# Mutating a minibinder against a Secundilactobacillus oryzae acetyltransferase

A phenylalanine is the landmark of this site on the acetyltransferase from Secundilactobacillus oryzae. It sits on a helix beside a β-strand whose backbone is available for pairing with our 75-residue minibinder. Every structure and binding outcome here is computed rather than measured.

Target: MTSQVLGIVLRKTGELIGCVGLYERMQDSGEPDANGRELGYMLSESAWSNGYMTEATAAIIRFAFEELRLERLYASCFEENLASMRILEKNGFQFVGQMTHSPIALFQPGQTEFFFELAFSDWQKSEKH

Starting binder: SLNIFIFEFELEEGDTVDELVEEALSMVEGNYKVLDVKVVQSGNIVVITITAVDPDEDDDGDLILIFIIRMRRRN

The binder's fourth strand pairs with that target strand: its Ile64, Ile66, Ile68 and Arg70 make backbone hydrogen bonds with target Val9, Gly7, Val5 and Ser3, respectively. The intervening side chains, Leu63, Leu65, Phe67 and Ile69, lie against both the target's strand and its helix. Each mutant is built on the baseline, meaning the best design so far, and compared with it.

## Phe67Trp

Introduced into this binder, Phe67Trp is a predicted improvement for binding. Tryptophan keeps phenylalanine's contacts with target Leu6, Ala59 and Phe63 and adds Ile60, suggesting that the larger ring fills this hydrophobic space better. Elsewhere, binder Met27 takes over from Phe5 against target Phe63, among other shifts. This becomes the baseline.

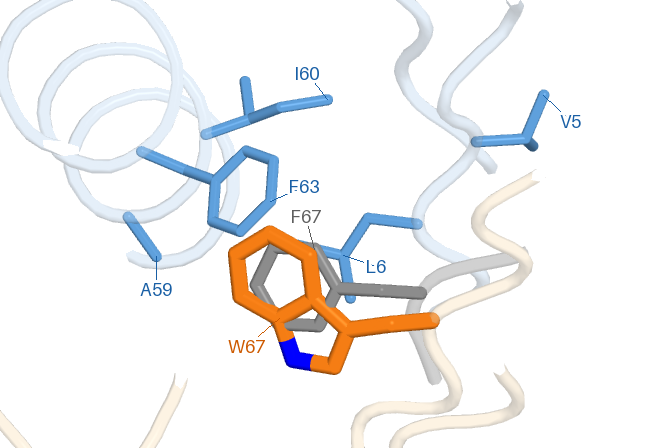
Phe67Trp, with the old side chain gray, the new one orange, and target residues including Leu6, Ile60 and Phe63 blue. Throughout, dashed lines are the polar contacts of just the one model drawn; the text counts only contacts that most of the models share.

## Gly61Asp and Leu65Trp

With Gly61Asp and Leu65Trp, the binder's modelled hold on the target is tighter. Leu65 touched only target Ile8, whereas tryptophan also reaches Leu6, Glu55 and Ala56. Binder loop position 61 keeps its backbone hydrogen bond to target Arg11, while neighboring Asp62 loses target Tyr52. Bridging strand and helix plausibly helps, though neither mutation is isolated. Both carry forward.

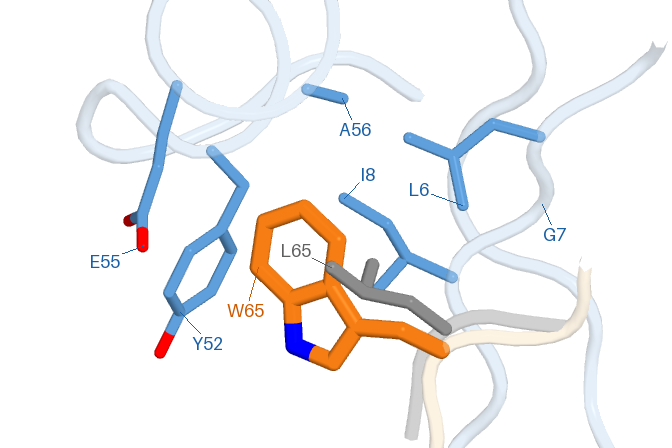
Leu65Trp beside target Leu6, Ile8, Glu55 and Ala56.

## Leu63Phe and Trp65Leu

Together, Leu63Phe and Trp65Leu decrease the binder's predicted affinity. The phenylalanine adds target Ile17 to the existing Ile8, Leu10 and Tyr52 contacts, but leucine at 65 retreats to target Ile8 alone. The lost packing may outweigh the gain, and the baseline stands.

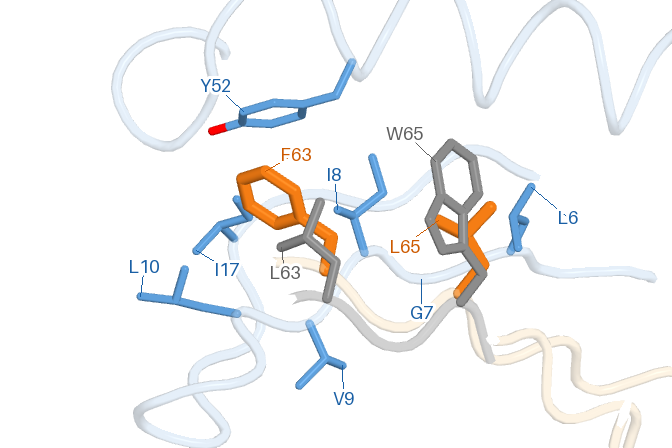
Leu63Phe and Trp65Leu with target Leu6, Ile8, Leu10, Ile17 and Tyr52.

## Asn31Arg and Leu63Phe

Asn31Arg with Leu63Phe is expected to leave the binder about as potent as the baseline. Binder loop position 31 trades a hydrogen bond to target Glu66 for packing against the like-charged Arg62, and the phenylalanine again reaches target Ile17. This points to Trp65Leu as the likelier cause of the previous loss. Neither mutation is kept.

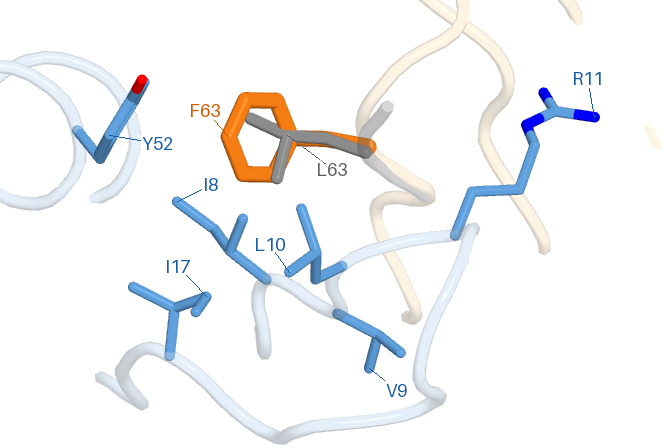
Leu63Phe among target Ile8, Leu10, Ile17 and Tyr52.

## Leu63Arg and Ile66Phe

The Leu63Arg and Ile66Phe mutant shows a large loss in computed affinity. Binder Leu63 had rested against target Ile8, Leu10 and Tyr52, and Ile66 against target Val9, but the mutant cannot be placed reliably. A charge in that hydrophobic patch could be costly, as could a bulky ring at 66. Both are dropped.

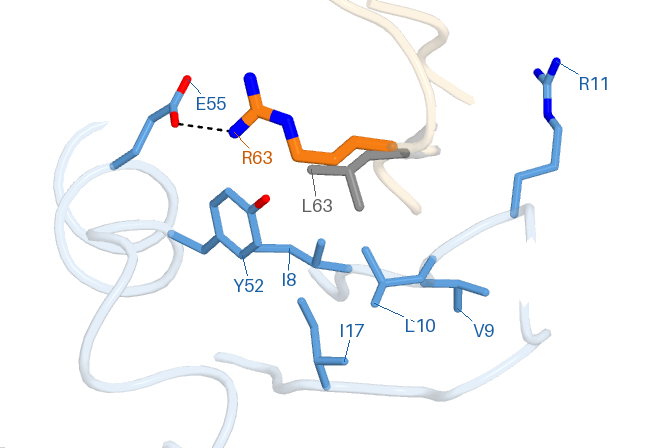
Leu63Arg near target Ile8, Leu10, Tyr52 and Glu55.

## Asn31Lys and Asp62Thr

With Asn31Lys and Asp62Thr, predicted affinity rises above the baseline. Lysine gives up the hydrogen bond to target Glu66 and lies against Arg62, while threonine preserves the loop's backbone pairing with target Arg11. These contacts do not explain the gain or show which mutation supplies it. Both join the baseline.

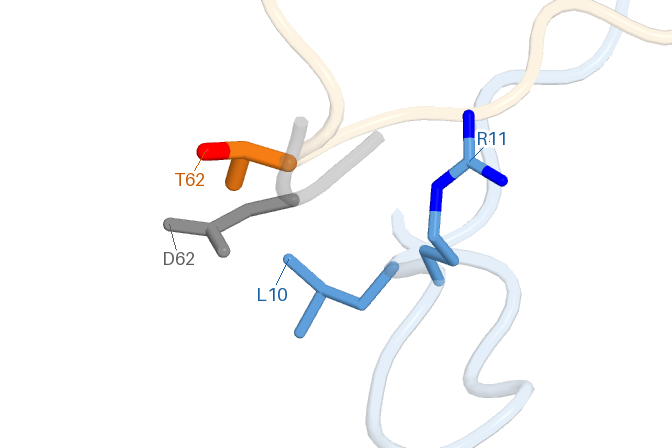
Asp62Thr beside target Leu10 and Arg11.

## Ile68Ser

In this binder, Ile68Ser is predicted to be neutral for binding. Either residue pairs with target Val5 through the backbone, so the side chain apparently matters little. The baseline keeps isoleucine.

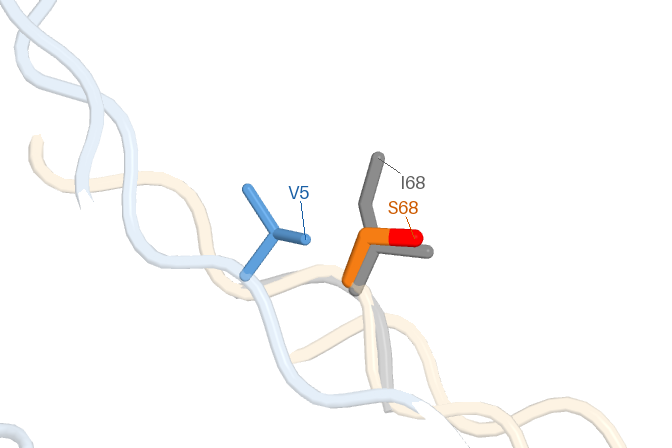
Ile68Ser opposite target Val5.

## Trp65His and Ile68Gln

After Trp65His and Ile68Gln, the modelled hold is neither tighter nor looser. In the current baseline, Trp65 touches target Leu6, Glu55 and Ala56, whereas histidine touches Leu6 and Ile8. Glutamine maintains the pairing with target Val5, and binder Arg70 loses a hydrogen bond to target Thr2. A smaller flat ring may therefore suffice at 65. The baseline is unchanged.

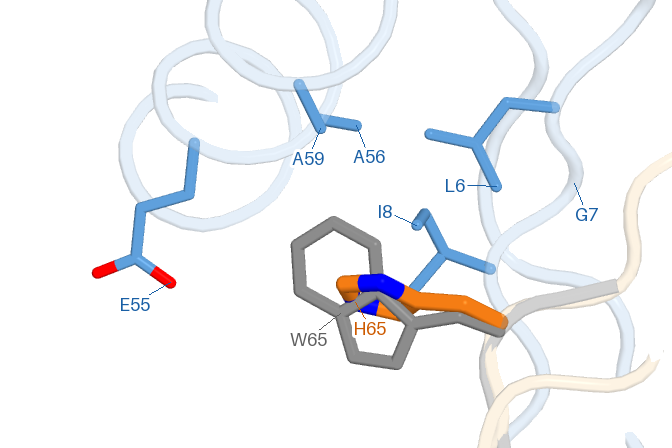
Trp65His with target Leu6, Ile8, Glu55 and Ala56.

## Val40Thr

Val40Thr does not appreciably alter the binder's predicted affinity. This second-strand position makes no lasting target contact with either side chain. Binder Arg70 loses a backbone hydrogen bond to target Gln4, apparently at little cost. Valine stays.

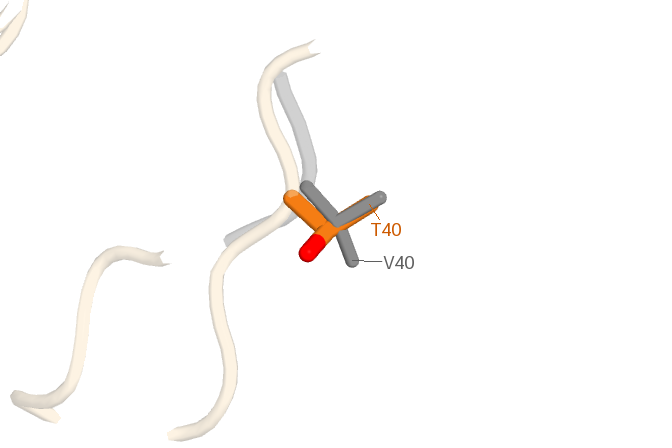
Val40Thr, with no target residue near enough to draw.

## Met27Leu and Trp67Phe

Met27Leu with Trp67Phe is expected to make the binder far less potent at binding than the baseline. Met27, on the binder's first helix, had covered target Phe63 and Glu67, while Trp67 met target Leu6, Ala59, Ile60 and Phe63. No trustworthy complex emerges, perhaps because both mutations disturb packing around the same target phenylalanine. Neither is retained.

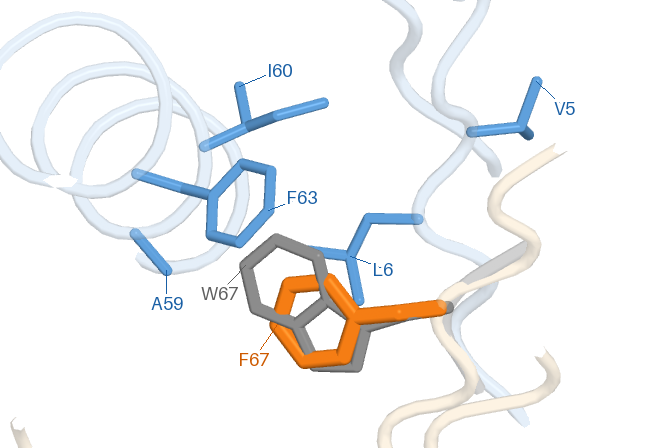
Trp67Phe among target Leu6, Ala59, Ile60 and Phe63.

## Ser1Pro and Ile66Val

The Ser1Pro and Ile66Val mutant shows essentially no change in computed affinity. The binder's first residue has no stable target contact either way. Valine keeps the backbone pairing with target Gly7 but loses the packing on Val9, which seems dispensable here, and binder Trp65 picks up target Ala59. The baseline stands.

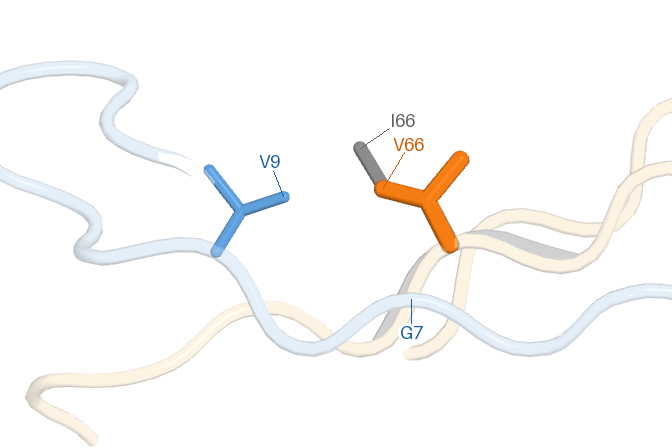
Ile66Val beside target Gly7 and Val9.

## Lys38Ser

The Lys38Ser mutant's predicted affinity stays about level with the baseline. Neither residue engages the target steadily from this spot on the second strand, which probably explains the result. Lysine remains.

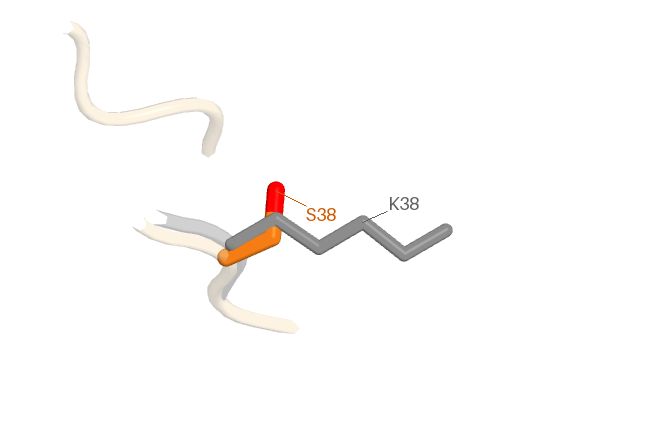
Lys38Ser, with no target residue within drawing range.

## Asp58Glu and Ile66Val

Introduced together, Asp58Glu and Ile66Val are neutral for predicted binding. Neither acid at binder loop position 58 finds a consistent target partner. Valine again keeps target Gly7 and gives up Val9, supporting the idea that the backbone matters most at 66. Neither mutation carries forward.

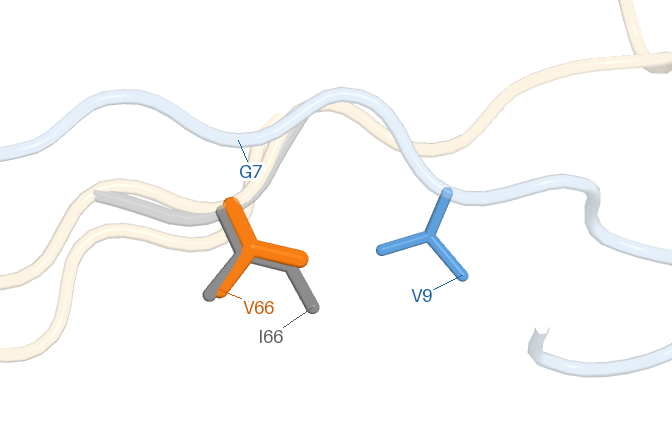
Ile66Val across from target Gly7 and Val9.

## Leu63Met and Trp67Leu

With Leu63Met and Trp67Leu, the modelled hold is far looser. The baseline residues pack around target Leu10 and Ile60, respectively, but the mutant has no dependable bound arrangement to compare. Leucine may be too small to replace the indole, although methionine could share the blame. Both are discarded.

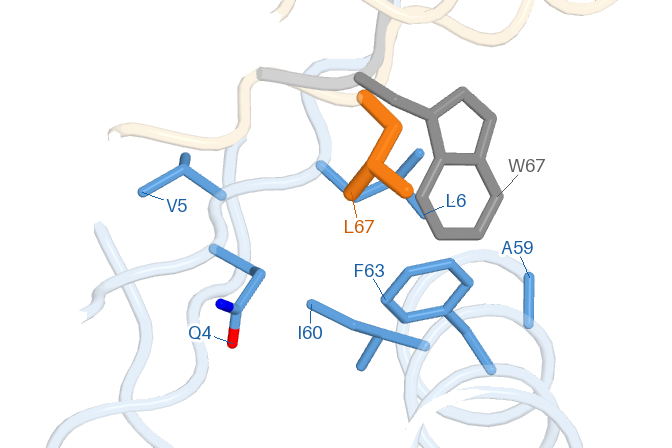
Trp67Leu near target Leu6, Ala59, Ile60 and Phe63.

## Trp67Phe

On its own, Trp67Phe greatly decreases the binder's predicted affinity. Phenylalanine keeps target Leu6 but loses Ala59, Ile60 and Phe63. Farther along, binder Arg70 loses hydrogen bonds to target Thr2 and Gln4, and binder Met71 leaves target Leu68.

This mutation could thus account for the earlier drop alongside Met27Leu. Phenylalanine did reach the helix in the starting design, so its fit seems to depend on the surrounding sequence. Tryptophan stays.

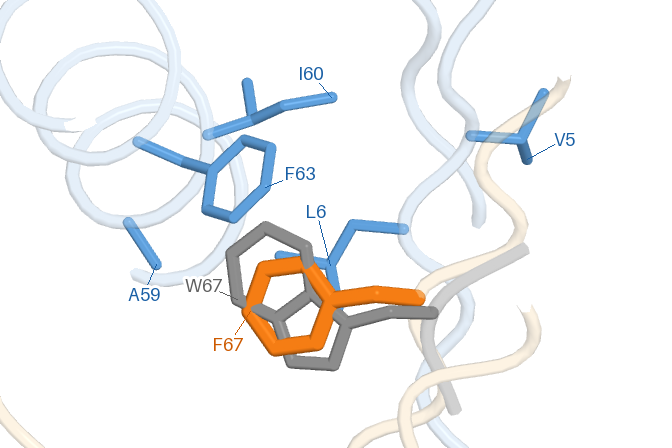
Trp67Phe with target Val5, Leu6, Ala59, Ile60 and Phe63.

## Lys31Glu and Ile66Pro

With Lys31Glu and Ile66Pro, predicted affinity sinks far below the baseline. Binder Lys31 had touched target Arg62, and Ile66 had paired with target Gly7, but the mutant's placement is uncertain. Proline lacks an amide hydrogen and distorts strands, making it the likelier culprit, though glutamate is not tested alone. Neither is kept.

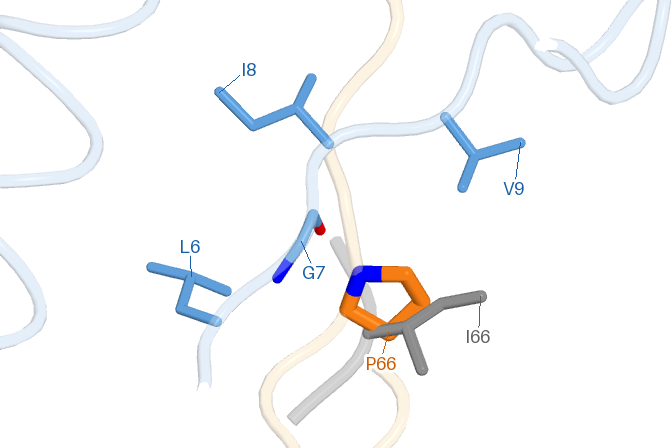
Ile66Pro laid onto the earlier design's pose, beside target Leu6, Gly7, Ile8 and Val9.

## What this target wants

The best design carries Asn31Lys, Gly61Asp, Asp62Thr, Leu65Trp and Phe67Trp. Its interface is confidently modelled, and its predicted binding is far better than the starting binder's.

Final binder: SLNIFIFEFELEEGDTVDELVEEALSMVEGKYKVLDVKVVQSGNIVVITITAVDPDEDDDDTLIWIWIIRMRRRN

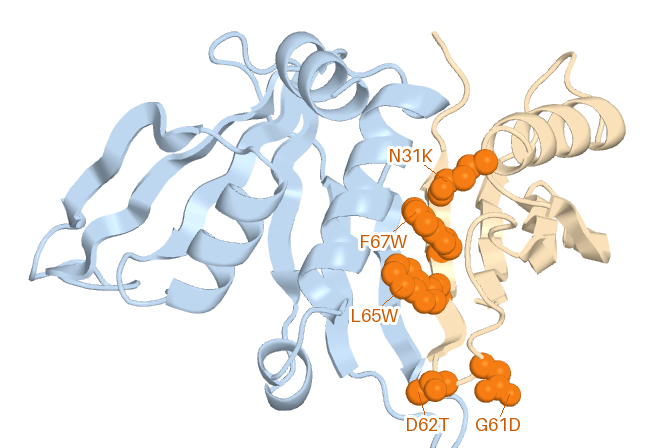
The final complex, with the target pale blue, the binder pale orange, and side chains that differ from the start as orange spheres.

The predictions favor an unbroken binder strand paired along target Ser3 to Arg11, with side chains that pack between that strand and the helix. The clearest preference is tryptophan at binder position 67, against target Leu6, Ala59, Ile60 and Phe63, with binder Met27 also covering that phenylalanine. Binder position 65 appears to suit a ring, either tryptophan or histidine, and position 63 a hydrophobe such as leucine or phenylalanine.

Binder positions 66 and 68 seem to work mainly through their backbones, tolerating valine and polar residues, respectively. Lys31 and Thr62 are favored as a pair, while the mutants involving positions 1, 38, 40 and 58 offer no predicted gain. The predictions argue against shrinking Trp67 and, from paired mutations only, against leucine at 65, arginine at 63, and phenylalanine or proline at 66.